# Designing a nanobody against an AraC-type arabinose-binding/dimerisation domain-containing protein

Target sequence: MRWDELRGSREDRPTLMIKKLIRFLGCVVQIHKFAAADREGCFHTHPAWALRVVLWGGYVEETGCGRWRVWFPGRIGIVRPSYEHRIAGLMNGKSSWSLWVRGPKVAPIKLRGY

Starting nanobody, numbered sequentially along the chain: DVQLVESGGGLVQPGGSLRLSCAYSGSVRNILLMDWYRQAPGKERELVAGILFKDYNGADSTNYADSVKGRFTISRDSAKNTVYLQMNSLKPEDTAVYYCNALAFGGSPPYAYWGQGTQVTVSS

All structures and binding outcomes here are computed predictions, not measurements.

## Candidate 1: D55R

Does D55R raise, lower or preserve binding to the target?

Prediction: It roughly preserves it. In the binder's CDR2 loop, neither Asp55 nor the arginine replacing it makes a lasting target contact, which may be why reversing the charge matters little. Binder Ser61 gains a hydrogen bond to target Arg86, with no clear benefit. The starting design remains the baseline, the best design so far.

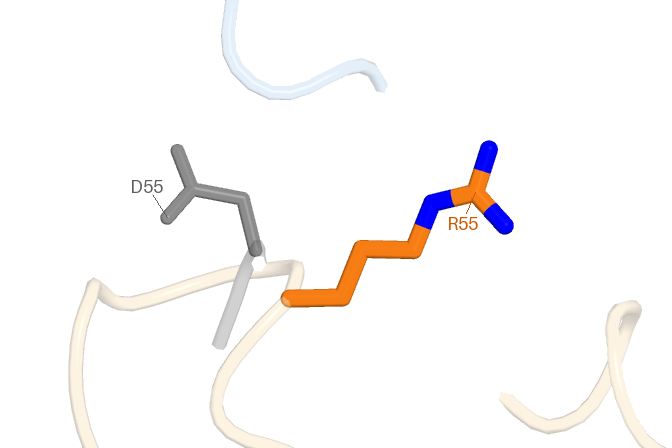
Close-up of D55R, with the old side chain gray and the new one orange; target residues, blue when shown, are too distant to appear. Dashes in these pictures mark polar contacts in a single prediction; a bond that most other predictions lack is treated as absent in the text.

## Candidate 2: G50A + F105Y + P109L

Would G50A + F105Y + P109L make the nanobody worse or better at binding?

Prediction: Far worse. In the baseline, binder Gly50 grazes target Trp68, while Phe105 and Pro109 in CDR3 rest against target Asn92 and Phe72, respectively. The variant cannot be placed reliably on the target, so its contacts are unknown, and no single substitution can be blamed.

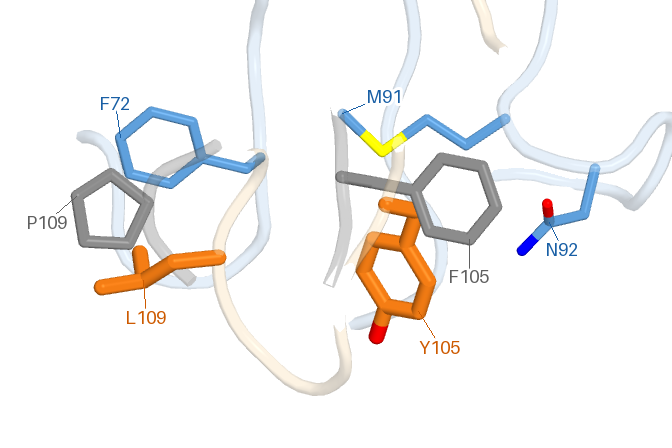
F105Y and P109L with target Phe72, Met91 and Asn92.

## Candidate 3: L52I

Is binding lower or higher after L52I?

Prediction: Much lower. Leu52 in the binder's CDR2 nestles against a hydrophobic patch formed by target Val60, Trp68 and Ala88. With isoleucine, no convincing complex emerges. Isoleucine is just as large and hydrophobic but branches closer to the backbone, which suggests that this site is sensitive to shape.

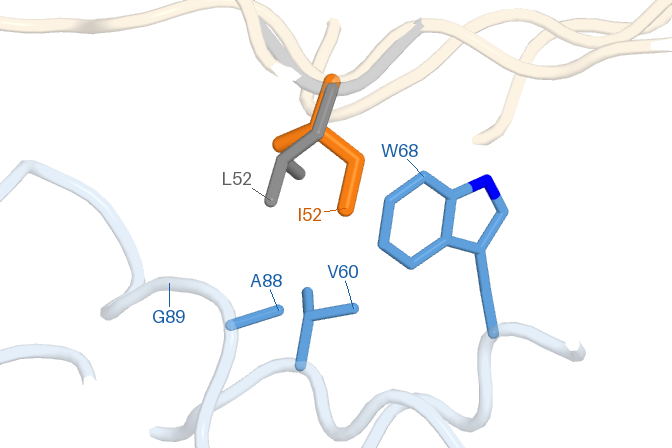
L52I, with the designs superimposed, beside target Val60, Trp68, Ala88 and Gly89.

## Candidate 4: L52V

Is the L52V variant worse at binding than the baseline?

Prediction: Yes, far worse. Its position on the target is uncertain. Valine branches early, like isoleucine, and is also shorter, so it probably cannot reproduce the fit of binder Leu52 against target Val60, Trp68 and Ala88.

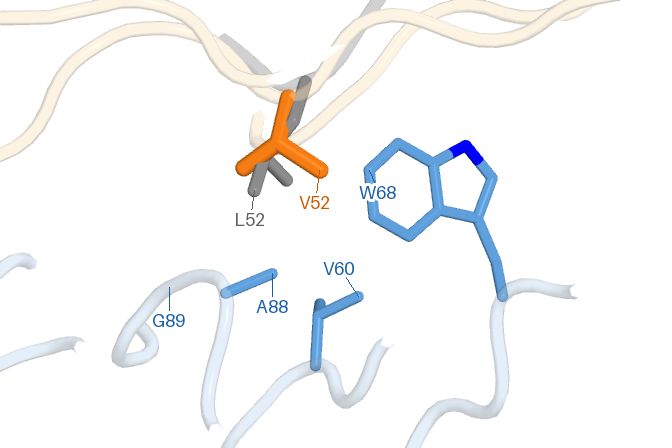
L52V with target Val60, Trp68, Ala88 and Gly89.

## Candidate 5: F105P

Does F105P raise, lower or preserve binding?

Prediction: It lowers it. Binder Phe105 lies against target Asn92, whereas the proline variant has no dependable bound arrangement. Proline removes the aromatic surface and restricts the CDR3 backbone, and either effect could explain the decline.

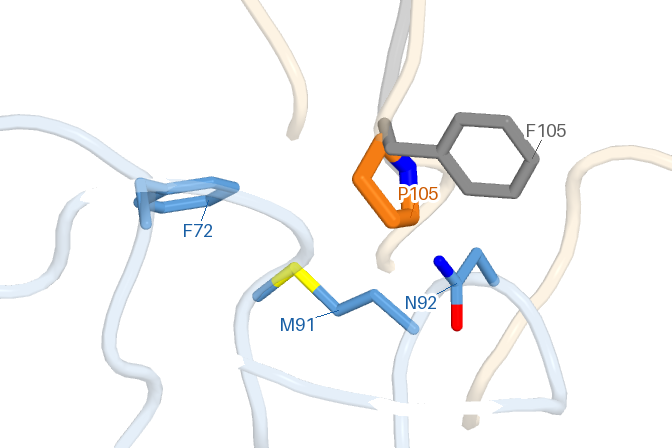
F105P with target Phe72, Met91 and Asn92.

## Candidate 6: L32F + L33Y + L103A

Hypothetically, would L32F + L33Y + L103A make binding worse or better?

Prediction: Much worse. In the binder's CDR1, Leu32 touches target Val60, Val70 and Met91, and Leu33 touches target Trp68. Binder Leu103 in CDR3 meets target Val70. Enlarging the CDR1 side chains while trimming position 103 may upset this hydrophobic fit, but the variant yields no trustworthy complex, and the effects cannot be separated.

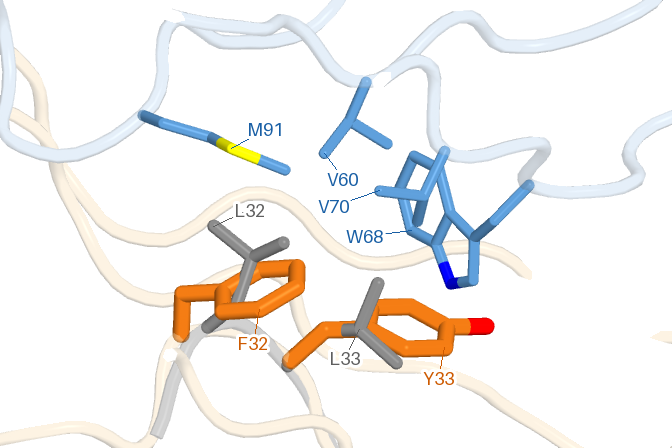
L32F and L33Y, with the designs superimposed, beside target Val60, Trp68, Val70 and Met91.

## Candidate 7: L32I + D35G + L52R

Is binding lower or higher after L32I + D35G + L52R?

Prediction: Far lower. Binder Leu32 and Leu52 share the patch around target Val60, and Asp35 in CDR1 just reaches target Trp68. The variant's contacts cannot be assigned. A charged arginine is plausibly costly on this nonpolar surface, although the other substitutions may contribute.

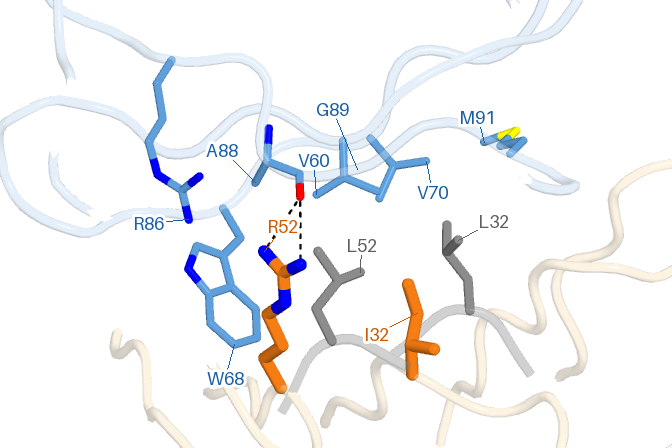
L52R and L32I with target residues including Val60, Trp68, Val70, Ala88 and Met91.

## Candidate 8: L33R

Does the L33R variant bind less well than the baseline?

Prediction: Yes, far less well. Binder Leu33 leans on target Trp68, and with arginine the nanobody finds no well-defined placement. Arginine can stack on tryptophan, but here the cost of burying its charge probably outweighs any such benefit.

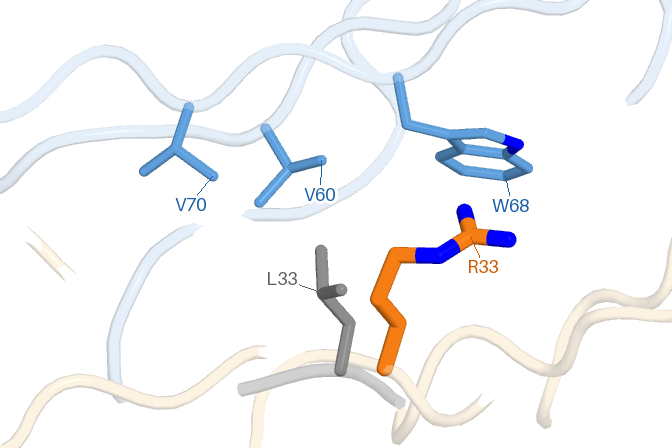
L33R with target Val60, Trp68 and Val70.

## Candidate 9: F105L

Does F105L strengthen, weaken or preserve binding?

Prediction: It weakens it. The complex becomes too uncertain to tell whether leucine keeps the contact of binder Phe105 with target Asn92. Leucine lacks proline's backbone restriction yet also does worse, pointing to a role for the broad, flat ring.

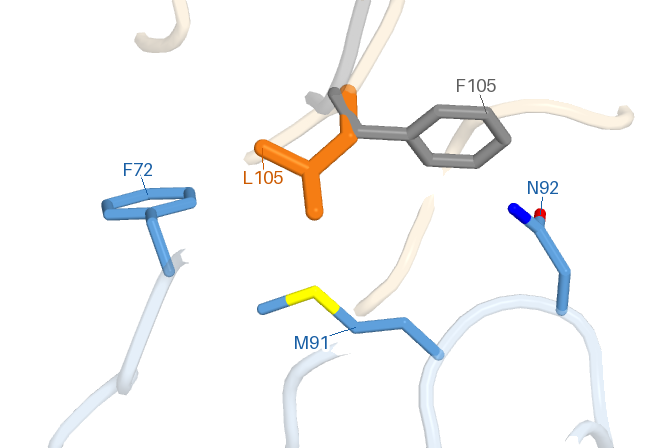
F105L with target Phe72, Met91 and Asn92.

## Candidate 10: L32A

Would L32A make the nanobody worse or better at binding?

Prediction: Far worse. Binder Leu32 spans target Val60, Val70 and Met91, and the alanine variant has no reliable binding mode. A methyl group is probably too small to cover that hydrophobic surface.

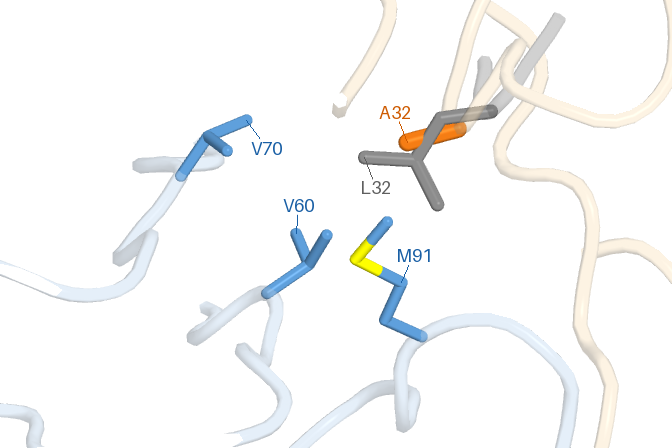
L32A with target Val60, Val70 and Met91.

## Candidate 11: F105L + P109L + P110Y

Is binding lower or higher after F105L + P109L + P110Y?

Prediction: Lower. In the baseline's CDR3, Phe105 meets target Asn92, and Pro109 and Pro110 sit against target Phe72. Where the altered binder sits is unresolved. Losing the prolines may loosen the loop, but F105L is unfavorable alone, so their share is unclear.

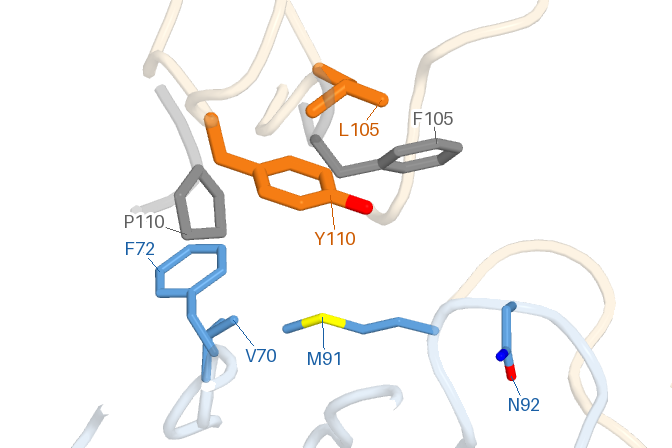
P110Y and F105L with target Val70, Phe72, Met91 and Asn92.

## Candidate 12: Y56N

Is the Y56N variant worse at binding than the baseline?

Prediction: No, it is better. Tyr56 in the binder's CDR2 has no persistent target contact, and asparagine only brushes target Gly93. Meanwhile, Ser61 in the binder's framework gains a hydrogen bond to target Glu40. The benefit may be indirect, with the smaller residue letting CDR2 settle differently. Y56N is carried into the baseline.

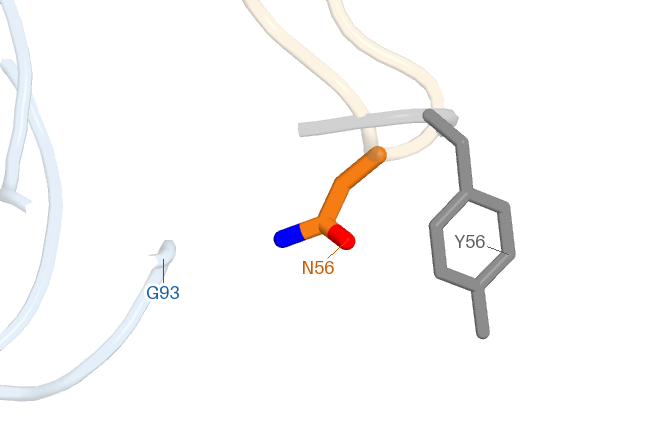
Y56N, with the designs superimposed, beside target Gly93.

## Candidate 13: L33F

Does L33F raise, lower or preserve binding?

Prediction: It raises it. In the current baseline, binder Leu33 contacts target Val60 and Trp68. Phenylalanine keeps these and also reaches target Val70, so the larger nonpolar ring seems to fill the patch better.

Elsewhere, binder Phe105 gains contact with target Phe72, and binder Pro110 with target Val70, while binder Asn63 loses a hydrogen bond to target Trp68. The baseline now carries L33F + Y56N.

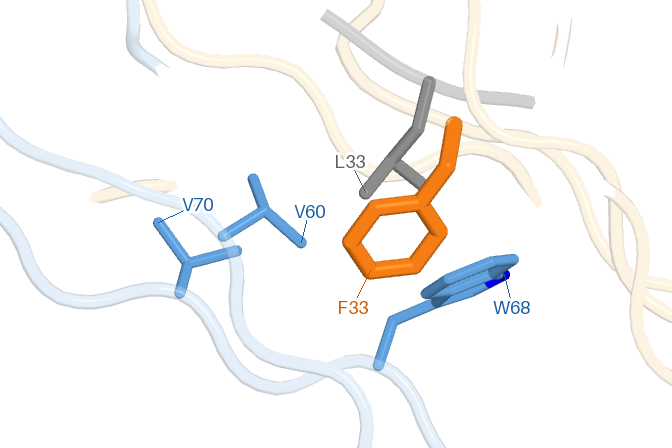
L33F with target Val60, Trp68 and Val70.

## Candidate 14: D55R

On this baseline, would D55R make binding worse or better?

Prediction: Far worse. Binder Asp55 now lightly touches target Asn92 and Gly93. Arginine presses against Asn92, but binder Phe105 loses target Phe72 and binder Pro110 loses target Val70.

The same substitution is about neutral in the starting design, where position 55 has no stable contact. With that position now at the interface, a long, positive side chain may shift the binder at CDR3's expense. Asp55 stays.

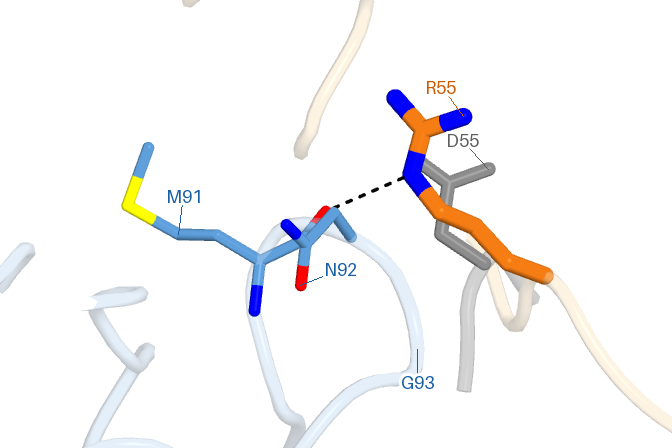
D55R with target Met91, Asn92 and Gly93.

## Candidate 15: L103V

Is binding lower or higher after L103V?

Prediction: Much higher. Leu103 in the binder's CDR3 rests against target Val70, whereas valine only skims it. The contacts alone do not explain the gain, though a shorter side chain might leave more room for binder Phe33, which also meets Val70. L103V joins the baseline.

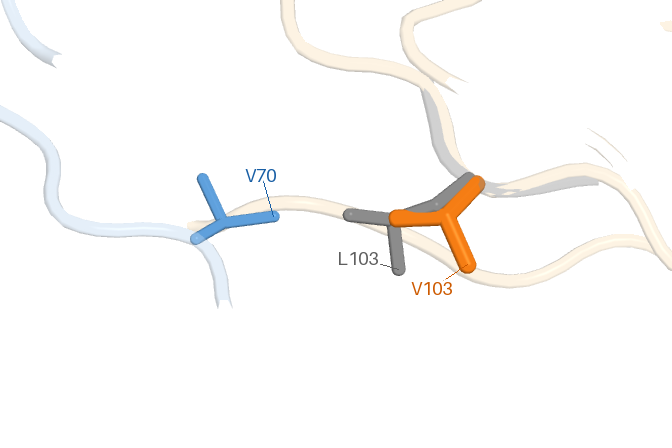
L103V with target Val70.

## Candidate 16: V103Y + F105T + S108M

Is the V103Y + F105T + S108M variant worse at binding than the baseline?

Prediction: Yes, much worse. In the binder's CDR3, Tyr103 makes fuller contact with target Val70 than valine does. Thr105 keeps the phenylalanine's contact with target Met91 but loses target Phe72, and neither serine nor methionine at 108 engages the target consistently.

Binder Phe33 also loses target Val60, and binder Pro110 loses target Val70. Crowding at 103 and the missing ring at 105 are both plausible causes. The baseline is unchanged.

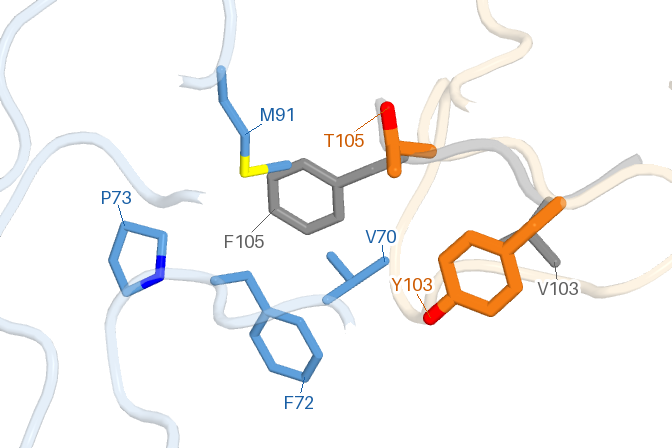
F105T and V103Y with target Val70, Phe72, Pro73 and Met91.

## Candidate 17: M34I + F105Y + P109R

Does M34I + F105Y + P109R raise, lower or preserve binding?

Prediction: It raises it. Position 34 in the binder's CDR1 has no sustained target contact before or after. Binder Tyr105 retains the ring's contacts with target Phe72 and Met91. Binder Arg109 lies against target Phe72, which Pro109 scarcely reaches in the baseline.

Arginine's long chain and flat, charged tip can suit an aromatic ring, but none of these substitutions is tested alone, so the credit belongs to the set. All are kept.

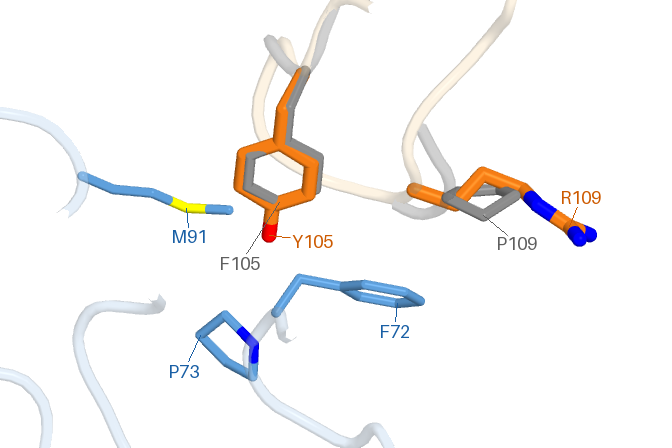
F105Y and P109R with target Phe72, Pro73 and Met91.

## The design with L33F + M34I + Y56N + L103V + F105Y + P109R

Candidate 17 is the best overall. Its interface is modelled with confidence, and it is predicted to bind far better than the starting nanobody.

Final sequence: DVQLVESGGGLVQPGGSLRLSCAYSGSVRNILFIDWYRQAPGKERELVAGILFKDNNGADSTNYADSVKGRFTISRDSAKNTVYLQMNSLKPEDTAVYYCNAVAYGGSRPYAYWGQGTQVTVSS

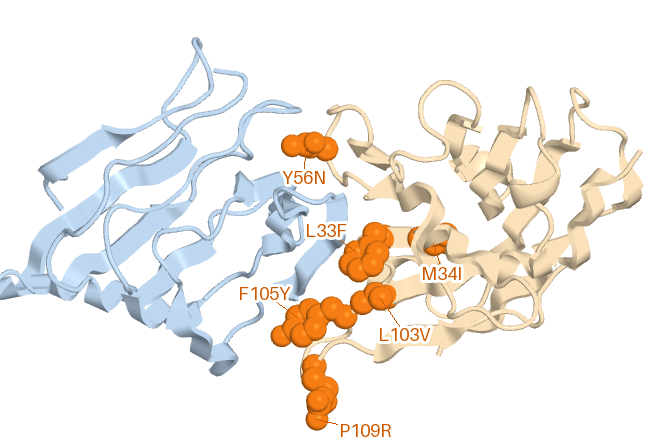
The whole final complex, with the target pale blue, the binder pale orange and side chains that differ from the start as orange spheres.

## What this target wants from a binder

The predictions favor closely fitted hydrophobic side chains over target Val60, Trp68, Val70, Ala88 and Met91. The binder supplies leucine at 32 and 52 and phenylalanine at 33. Alongside Phe33, compact valine is strongly preferred to leucine at 103.

In CDR3, they favor an aromatic residue at binder position 105, against target Phe72 and Met91. Binder Arg109 and Pro110 also cover Phe72, although Tyr105 and Arg109 are supported only in combination with Ile34.

Hydrogen bonds surround this core in the final model. Binder Asp35 bonds to target Trp68, and binder Ser61 to target Glu40 and Arg86. Binder Lys54, Asp55 and Asn63 bond to the target backbone at Ala88, Asn92 and Gly66, respectively. Most of these positions are not tested individually. Nearby, at binder position 56, asparagine is favored over tyrosine.

The predictions argue against shrinking binder Leu32 to alanine, placing isoleucine or valine at 52, removing the aromatic ring at 105, and introducing arginine at 33 or, once it borders the target, at 55.